User: How can a nanobody grip a site made largely of loops, where hydrophobic side chains lie among acidic ones and glycines offer only backbone? The target is a thioredoxin family protein from the Terrabacteria group.

Target sequence: MKIVKISAIWCGGCLVMNKVWENIKRNYPSIEIISLDFDMDSEEVEKYNVGEILPVTIFYKNDNEVKRINGEVKEQVLIDVIEELK

Starting nanobody: QVQLQESGGGLVQPGGSLRLSCSASGSTSILILAGWYRQALGKQRELVANINIFEITAYIDSVKGRFTISRDNAKNMVYLQMNSLKPEDTAVYFCNASTADGFGNYRPPRYWGQGTQVTVSS

Folding the sequences together gives this model.
């Protein structure tokens, strides 16, 4: 399983989720998490067809997008998706 | 309405240093995002560094370890310390800033300065 998360330093929801991502990385160390900055990684970010509203979290299984979450969510929402897709 | 004024550009030898300053005036709103862009002759303007009000920073790879963005909120100042300058850093450097009543989930409107020339000559 691979997760791509797209954020920016001007994004309030992104900053709130920083602690959530620290906990996810700690509890799921085998999950590949790719973090992209909407501004600094703009060419790479274009591949994912994101809008202007952040954060965006994209879940991949076997190199296929299986789920996408737009906006700030509670930690349990991410955990529920991870456990479903395992 | 925010007015931005850059200073500190000039001519410097490779390996040298410069410190750019950006003064913000004309608004009581806090700068929630500030940054530096640069534009070399014949090229598109590119983002170099950003900083938010909590002093969280981001940089493009080509300047990491050489450039440092910082801010002084009491003085409404944003700085770019440029060390180990290379000829490819030659450009007009523009200060950029955004104001808002708080953080949102979309990029806030941006204000631009007039730019300051940095020339790194061999």
């Amino acid at each position: 399983m691979k997760i791509v998360k797209i954020s920016a330093i001007w994004c309030g929801g992104c900053l709130v989720m920083n602690k959530v991502w620290e906990n996810i990385k700690r509890n799921y160390p085998s999950i590949e998490i790719i973090s992209l900055d909407f501004d600094m990684d703009s060419e790479e970010v274009e591949k994912y067809n994101v809008g202007e509203i952040l954060p965006v979290t994209i879940f991949y299984k076997n190199d296929n997008e299986v789920k996408r979450i737009n906006g700030e969510v509670k930690e349990q929402v991410l955990i529920d998706v991870i456990e479903e897709l395992k | 309405q925010v007015q931005l004024q850059e200073s500190g550009g000039g001519l410097v030898q490779p390996g040298g240093s410069l410190r750019l300053s950006c003064s913000a005036s004309g608004s009581t709103s806090i700068l929630i995002l500030a940054g530096w862009y640069r534009q070399a002759l014949g090229k598109q303007r590119e983002l170099v560094a950003n900083i938010n009000i909590f002093e969280i920073t981001a940089y493009i790879d080509s300047v990491k370890g050489r450039f440092t963005i910082s801010r002084d909120n009491a003085k409404n100042m944003v700085y770019l310390q440029m060390n180990s300058l290379k000829p490819e850093d030659t450009a007009v450097y523009f200060c950029n800033a955004s104001t808002a009543d708080g953080f949102g989930n979309y990029r806030p409107p941006r204000y631009w300065g007039q730019g300051t020339q940095v020339t790194v000559s061999s």

Advisor: In principle, it has to cover the hydrophobic groups while leaving nearby polar atoms with partners or access to water. The structures and binding effects here are all model predictions, and experiments might show something different. Residues are numbered sequentially along each chain, with no antibody numbering scheme.

User: The first mutant combines N50G and F103L. The binder's N50, in CDR2, lies against target I9 and M40, and its F103, in CDR3, meets target W10, G12 and L15. How does it fare?

Advisor: It scores below the starting nanobody, which remains the working design. Its placement on the target is uncertain. Both replacements shrink a contacting side chain, but their effects cannot be separated.

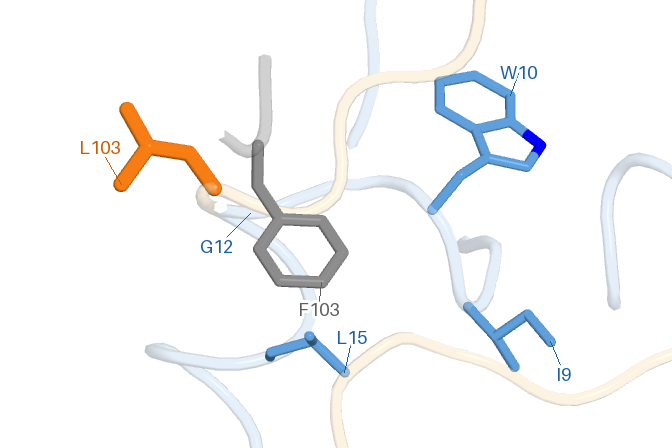
F103L is overlaid on the earlier pose near target I9, W10, G12 and L15, with the old side chain gray, the new one orange and target residues blue. Each close-up shows one of several predicted models, with close polar atoms joined by dashes; a bond that most other predictions lack is treated as absent in the text.

User: What about A58Y, in CDR2? The alanine touches target M40.

Advisor: This replacement is expected to reduce affinity and is not kept. No reliable pose emerges, though a rigid aromatic ring may be hard to fit beside M40.

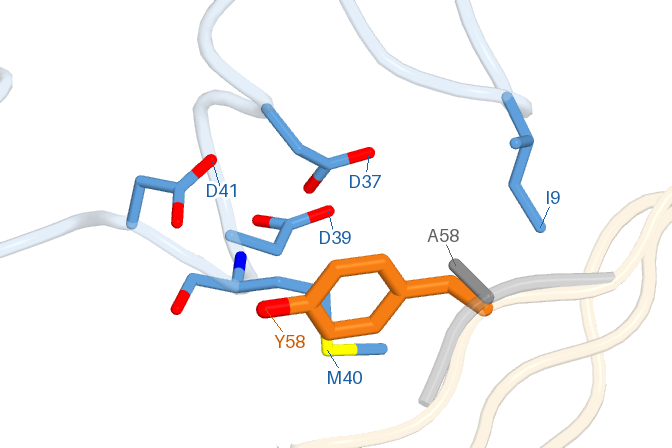
A58Y is overlaid on the earlier pose beside target I9, D37, D39, M40 and D41.

User: And I30R with G104S? I30, in CDR1, has no lasting contact with the target, while G104, in CDR3, makes a main-chain hydrogen bond with target G12.

Advisor: The pair scores about level with the working design, which stays. The mutant's position is unresolved, so whether that bond survives is unknown.

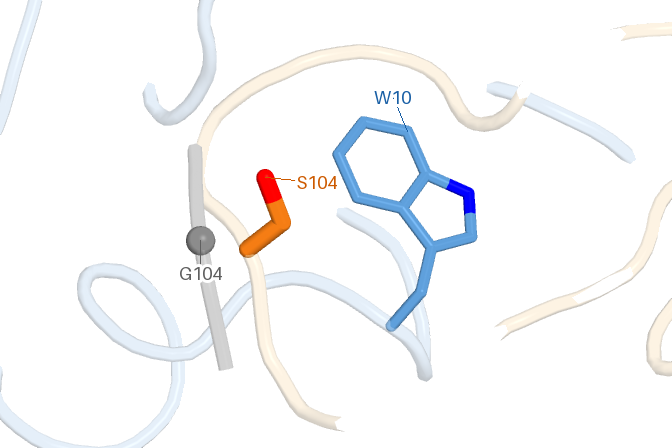
G104S is shown with target W10.

User: Suppose F103T removes the binder's ring from target W10, G12 and L15.

Advisor: Predicted affinity is essentially unchanged, and the replacement is left out. There is no dependable pose, but tolerance of a small polar residue suggests that the ring contributes little overall.

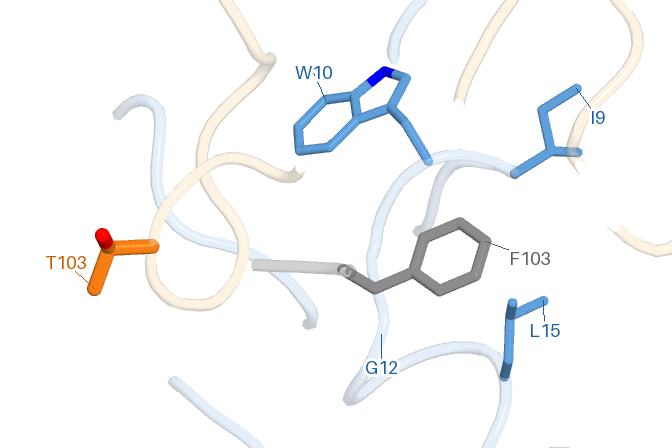
F103T is overlaid on the earlier pose near target I9, W10, G12 and L15.

User: In CDR1, L33 rests on target I9 and W10. What does L33Y do?

Advisor: It is expected to enhance affinity, and this mutant becomes the working design. Tyrosine keeps both contacts, and its broad ring may cover them better. Elsewhere, binder R107 gains a main-chain hydrogen bond with target E52, and binder R110 forms a salt bridge with target D39. Meanwhile, binder N50, I56 and F103 lose touch with target M40, I9 and L15, respectively. The benefit may therefore come partly from the whole interface resettling.

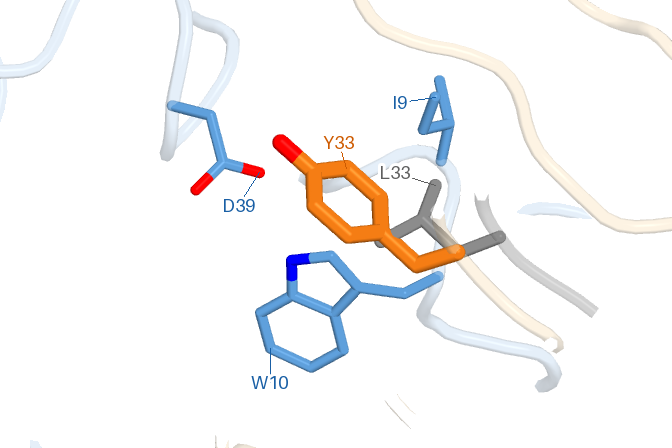
L33Y is shown with target I9, W10 and D39.

User: The binder's N52, in CDR2, touches target I9 and hydrogen-bonds to its backbone. How does N52S compare?

Advisor: It scores above the working design and is carried forward along with Y33. Serine retains both interactions with I9 and also touches target W10. Binder F54 now reaches target W10 and G12, and binder I56 regains target I9. The shorter side chain probably lets CDR2 settle closer without giving up the hydrogen bond.

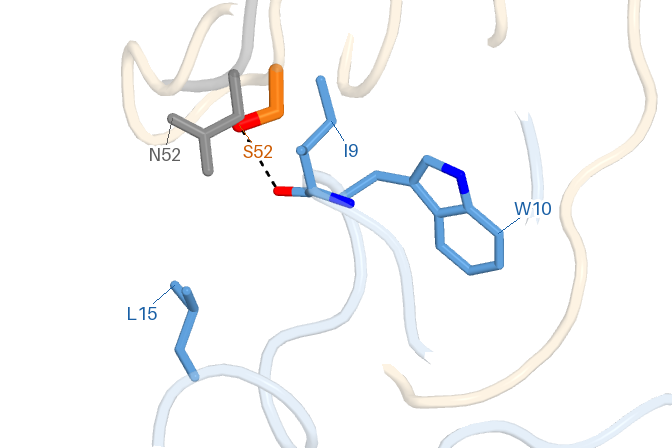
N52S is shown with target I9, W10 and L15.

User: What about G104S alone? The binder's glycine now only grazes target W10, C11 and G12.

Advisor: This mutant falls far below the working design and has no well-defined pose. The same replacement was tolerated alongside I30R in the starting nanobody. Perhaps the resettled loop needs glycine's small size or backbone freedom, though the contacts do not establish that.

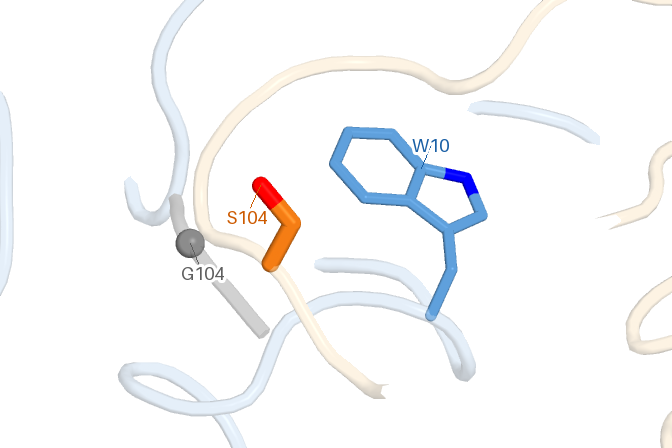
G104S is shown beside target W10.

User: S52T adds a methyl group to the binder serine that touches target I9 and W10 and bonds to the I9 backbone. What follows?

Advisor: Affinity is expected to drop sharply, so serine stays. The mutant cannot be placed with confidence. Threonine still has a hydroxyl, but unlike serine and asparagine it branches right next to the backbone, where room may be scarce.

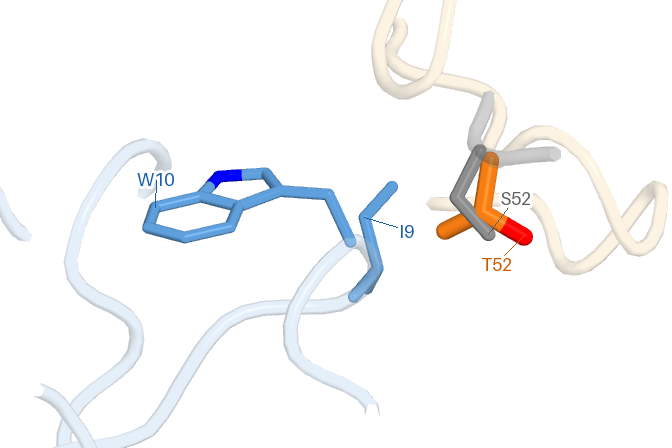
S52T is overlaid on the earlier pose with target I9 and W10.

User: In CDR3, Y106 leans on target I53. How does Y106R fare?

Advisor: It scores far below the working design, with no trustworthy pose. A flexible, charged arginine is probably a poor substitute for an aromatic ring against isoleucine, even with the target's acidic E52 nearby.

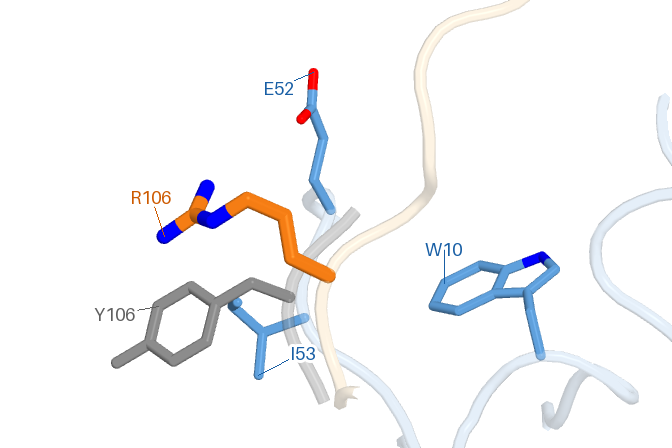
Y106R is shown with target W10, E52 and I53.

User: And S52Y, exchanging the binder serine at target I9 and W10 for an aromatic residue?

Advisor: A large loss of affinity is predicted, and the binding geometry is unclear. Tyrosine carries its hydroxyl much farther out, so it probably cannot make serine's bond to the I9 backbone, and its ring may hold CDR2 away.

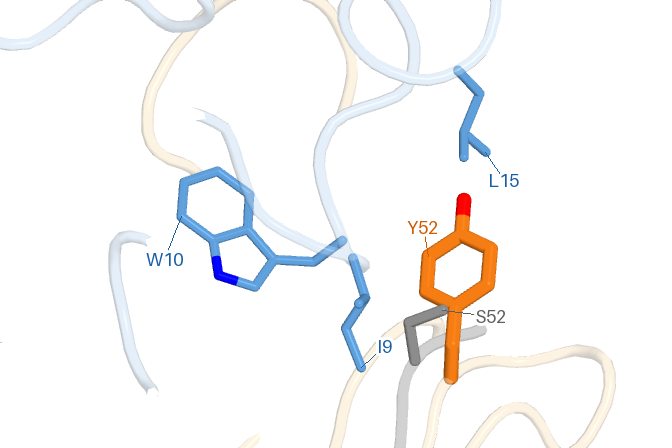
S52Y is shown with target I9, W10 and L15.

User: What does N50G do by itself? The binder's asparagine now touches only target I9.

Advisor: The mutant scores far below the working design and finds no convincing placement. Removing the side chain may leave a gap beside I9 or loosen the base of CDR2. That fits the earlier decline with N50G and F103L together.

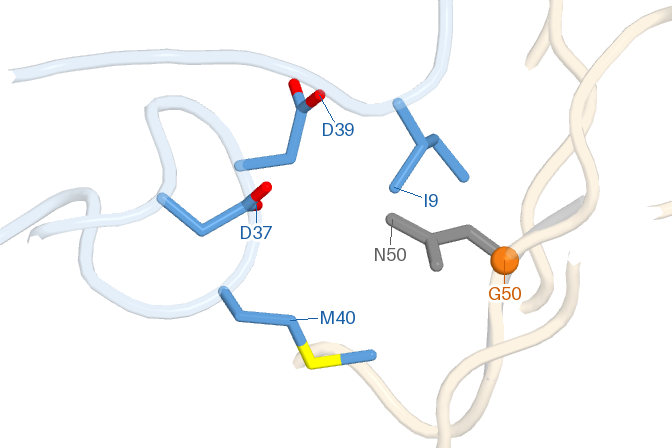
N50G is overlaid on the earlier pose near target I9, D37, D39 and M40.

User: In CDR3, R107 lies against target W10, F38 and E52. It hydrogen-bonds to the backbone of V50 and G51, and its own main chain pairs with that of E52. What about R107E?

Advisor: This replacement is expected to reduce affinity greatly, and the pose is undetermined. Glutamate is shorter, cannot donate arginine's side-chain hydrogen bonds, and brings negative charge toward an acidic surface. Any of these could contribute.

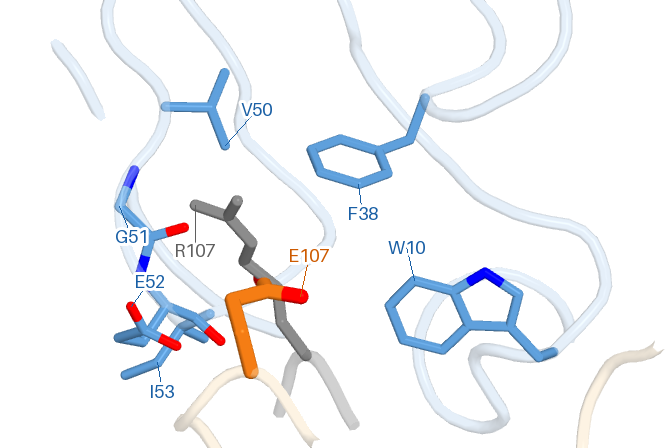
R107E is overlaid on the earlier pose among target W10, F38, V50, G51, E52 and I53.

User: Consider I51V with A58V, both in CDR2. I51 just brushes target I9, and A58 touches target M40.

Advisor: Together they score far below the working design, without a reliable pose. A branched residue might fit badly at 58, or trimming 51 might weaken the loop's support. Neither can be singled out.

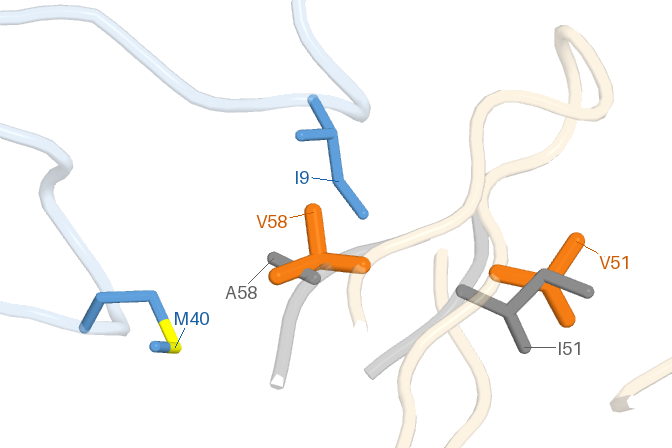
A58V and I51V are shown with target I9 and M40.

User: In CDR1, I32 skims target W10, while Y33 now contacts target I9, W10 and D39. What happens with I32V and Y33L?

Advisor: Predicted affinity falls steeply, and the mutant's orientation is uncertain. Restoring leucine undoes an earlier gain, which makes the lost ring a likely cause, although I32V may share responsibility.

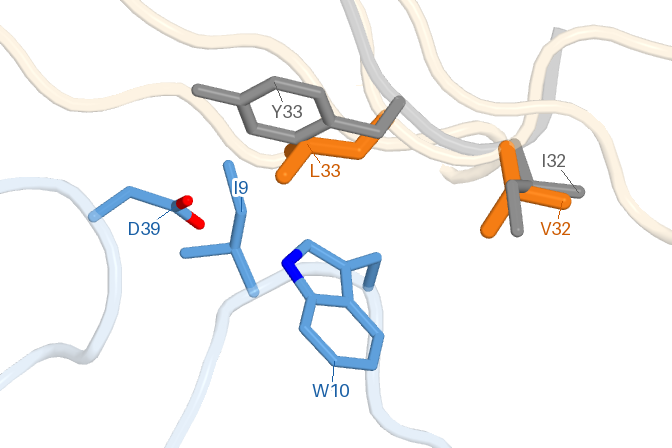
Y33L and I32V are overlaid on the earlier pose near target I9, W10 and D39.

User: How about A58K with F103G? The binder's A58 sits against target M40, and its F103 no longer has any consistent target contact.

Advisor: The pair is expected to enhance affinity, and both replacements enter the working design. K58 touches target I9, D37 and M40 and forms a salt bridge with D37, while G103 makes no stable contact. Unlike tyrosine or valine, lysine has a slender chain that can run along hydrophobic residues and deliver a positive charge beyond them. That is a plausible explanation, but G103 could also help by changing the loop's flexibility.

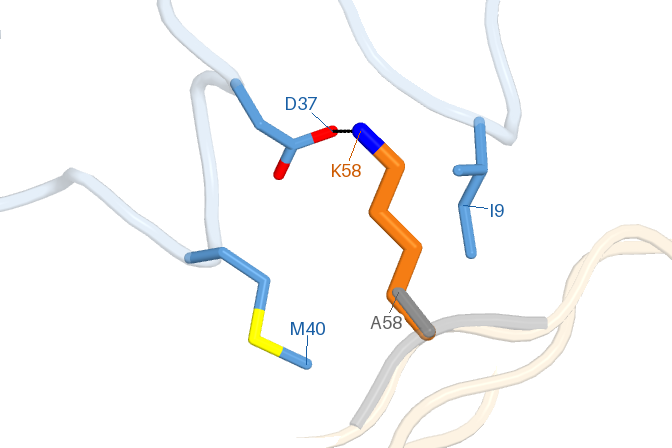
A58K is shown with target I9, D37 and M40.

User: T28, in CDR1, makes no regular contact with the target. What does T28I do?

Advisor: It scores about the same and is not adopted. Isoleucine also stays clear of the target, so its extra hydrophobic surface apparently has nothing to cover.

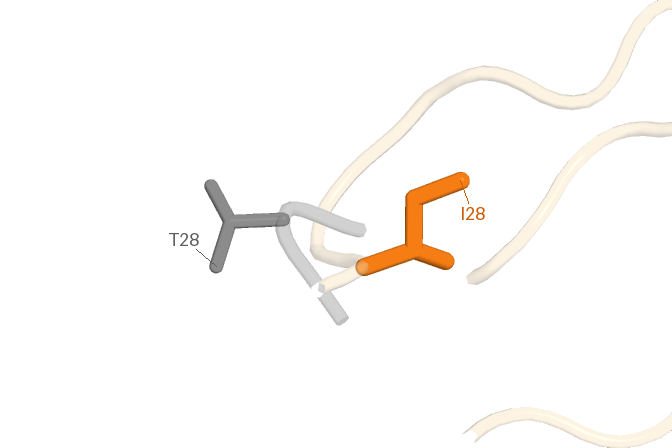
T28I is shown with no target residue close enough to draw.

User: And I56W, in CDR2, where the isoleucine lies against target I9 and L15?

Advisor: The mutant scores below the working design, so isoleucine stays. Tryptophan touches the same residues, and the contacts alone do not explain the decline. Its large, flat ring may simply fit them less well.

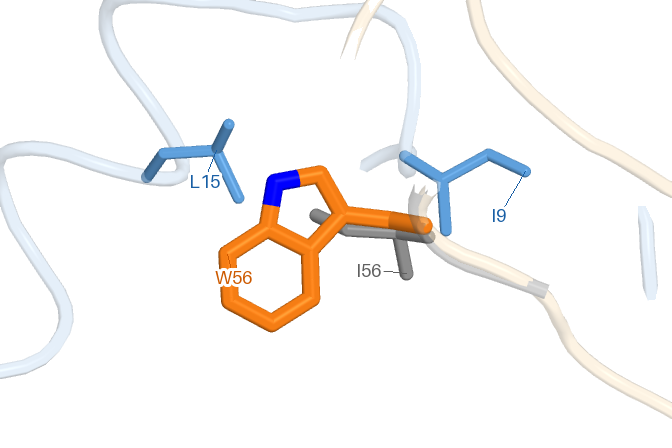
I56W is shown with target I9 and L15.

User: What about S52I with F54V, both in CDR2? S52 touches target I9 and W10 and bonds to the I9 backbone, while F54 covers target W10, G12 and L15.

Advisor: The combination is expected to reduce affinity substantially and yields no credible pose. Isoleucine lacks a hydroxyl and branches like threonine, while valine has less reach than phenylalanine. Either replacement could be responsible.

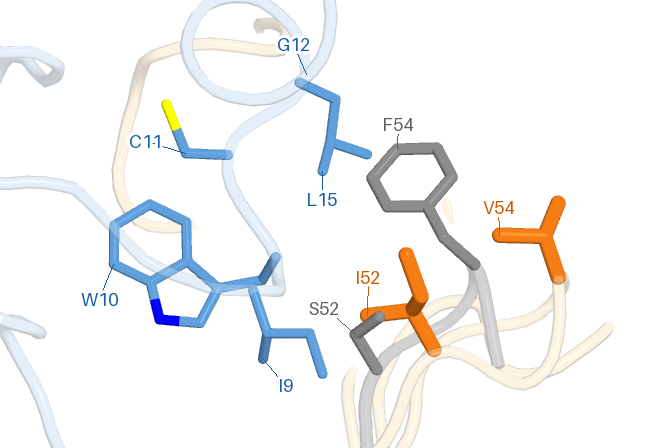
S52I and F54V are shown with target I9, W10, C11, G12 and L15.

User: Which design comes out best overall?

Advisor: The one carrying L33Y, N52S, A58K and F103G. It scores far above the starting nanobody, and its predicted interface is moderately confident.

Final sequence: QVQLQESGGGLVQPGGSLRLSCSASGSTSILIYAGWYRQALGKQRELVANISIFEITKYIDSVKGRFTISRDNAKNMVYLQMNSLKPEDTAVYFCNASTADGGGNYRPPRYWGQGTQVTVSS

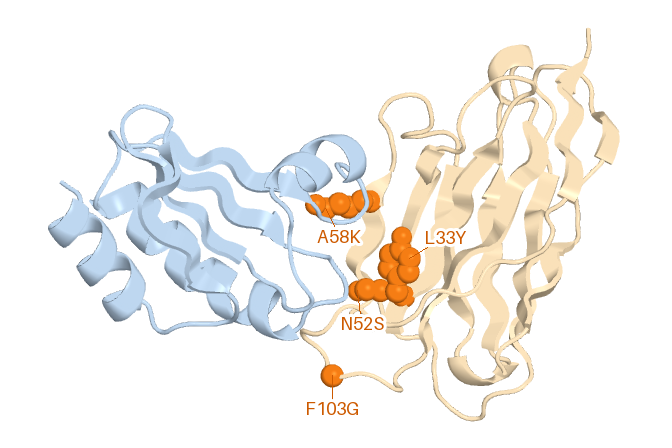
The whole final complex has the target in pale blue, the binder in pale orange and the side chains that differ from the start as orange spheres.

User: So what does this target want from a binder?

Advisor: The predictions favor close coverage of target I9 and W10, with tyrosine at binder position 33, asparagine at 50 and a small serine at 52 that bonds to the I9 backbone. Binder F54 and I56 extend the hydrophobic cover to target L15, while P108 rests on W10 and framework L47 meets D39 and M40, though those last two binder residues are untested.

Around this patch, the predictions favor positive charges facing the target's aspartates: K58 at D37, seen only together with G103, and R110 at D39. In CDR3, they favor an aromatic Y106 against target I53 and a long, hydrogen-bond-donating R107 at the backbone of target V50, G51 and E52. Binder N105 adds bonds to the backbone of target G13 and L54.

Binder positions 28 and 103 appear more forgiving. The replacements to avoid, by these predictions, are branched or bulky residues at 52, large rings at 56 or 58, glycine at 50, arginine at 106, an acid at 107 and, once Y33 and S52 are in place, serine at 104.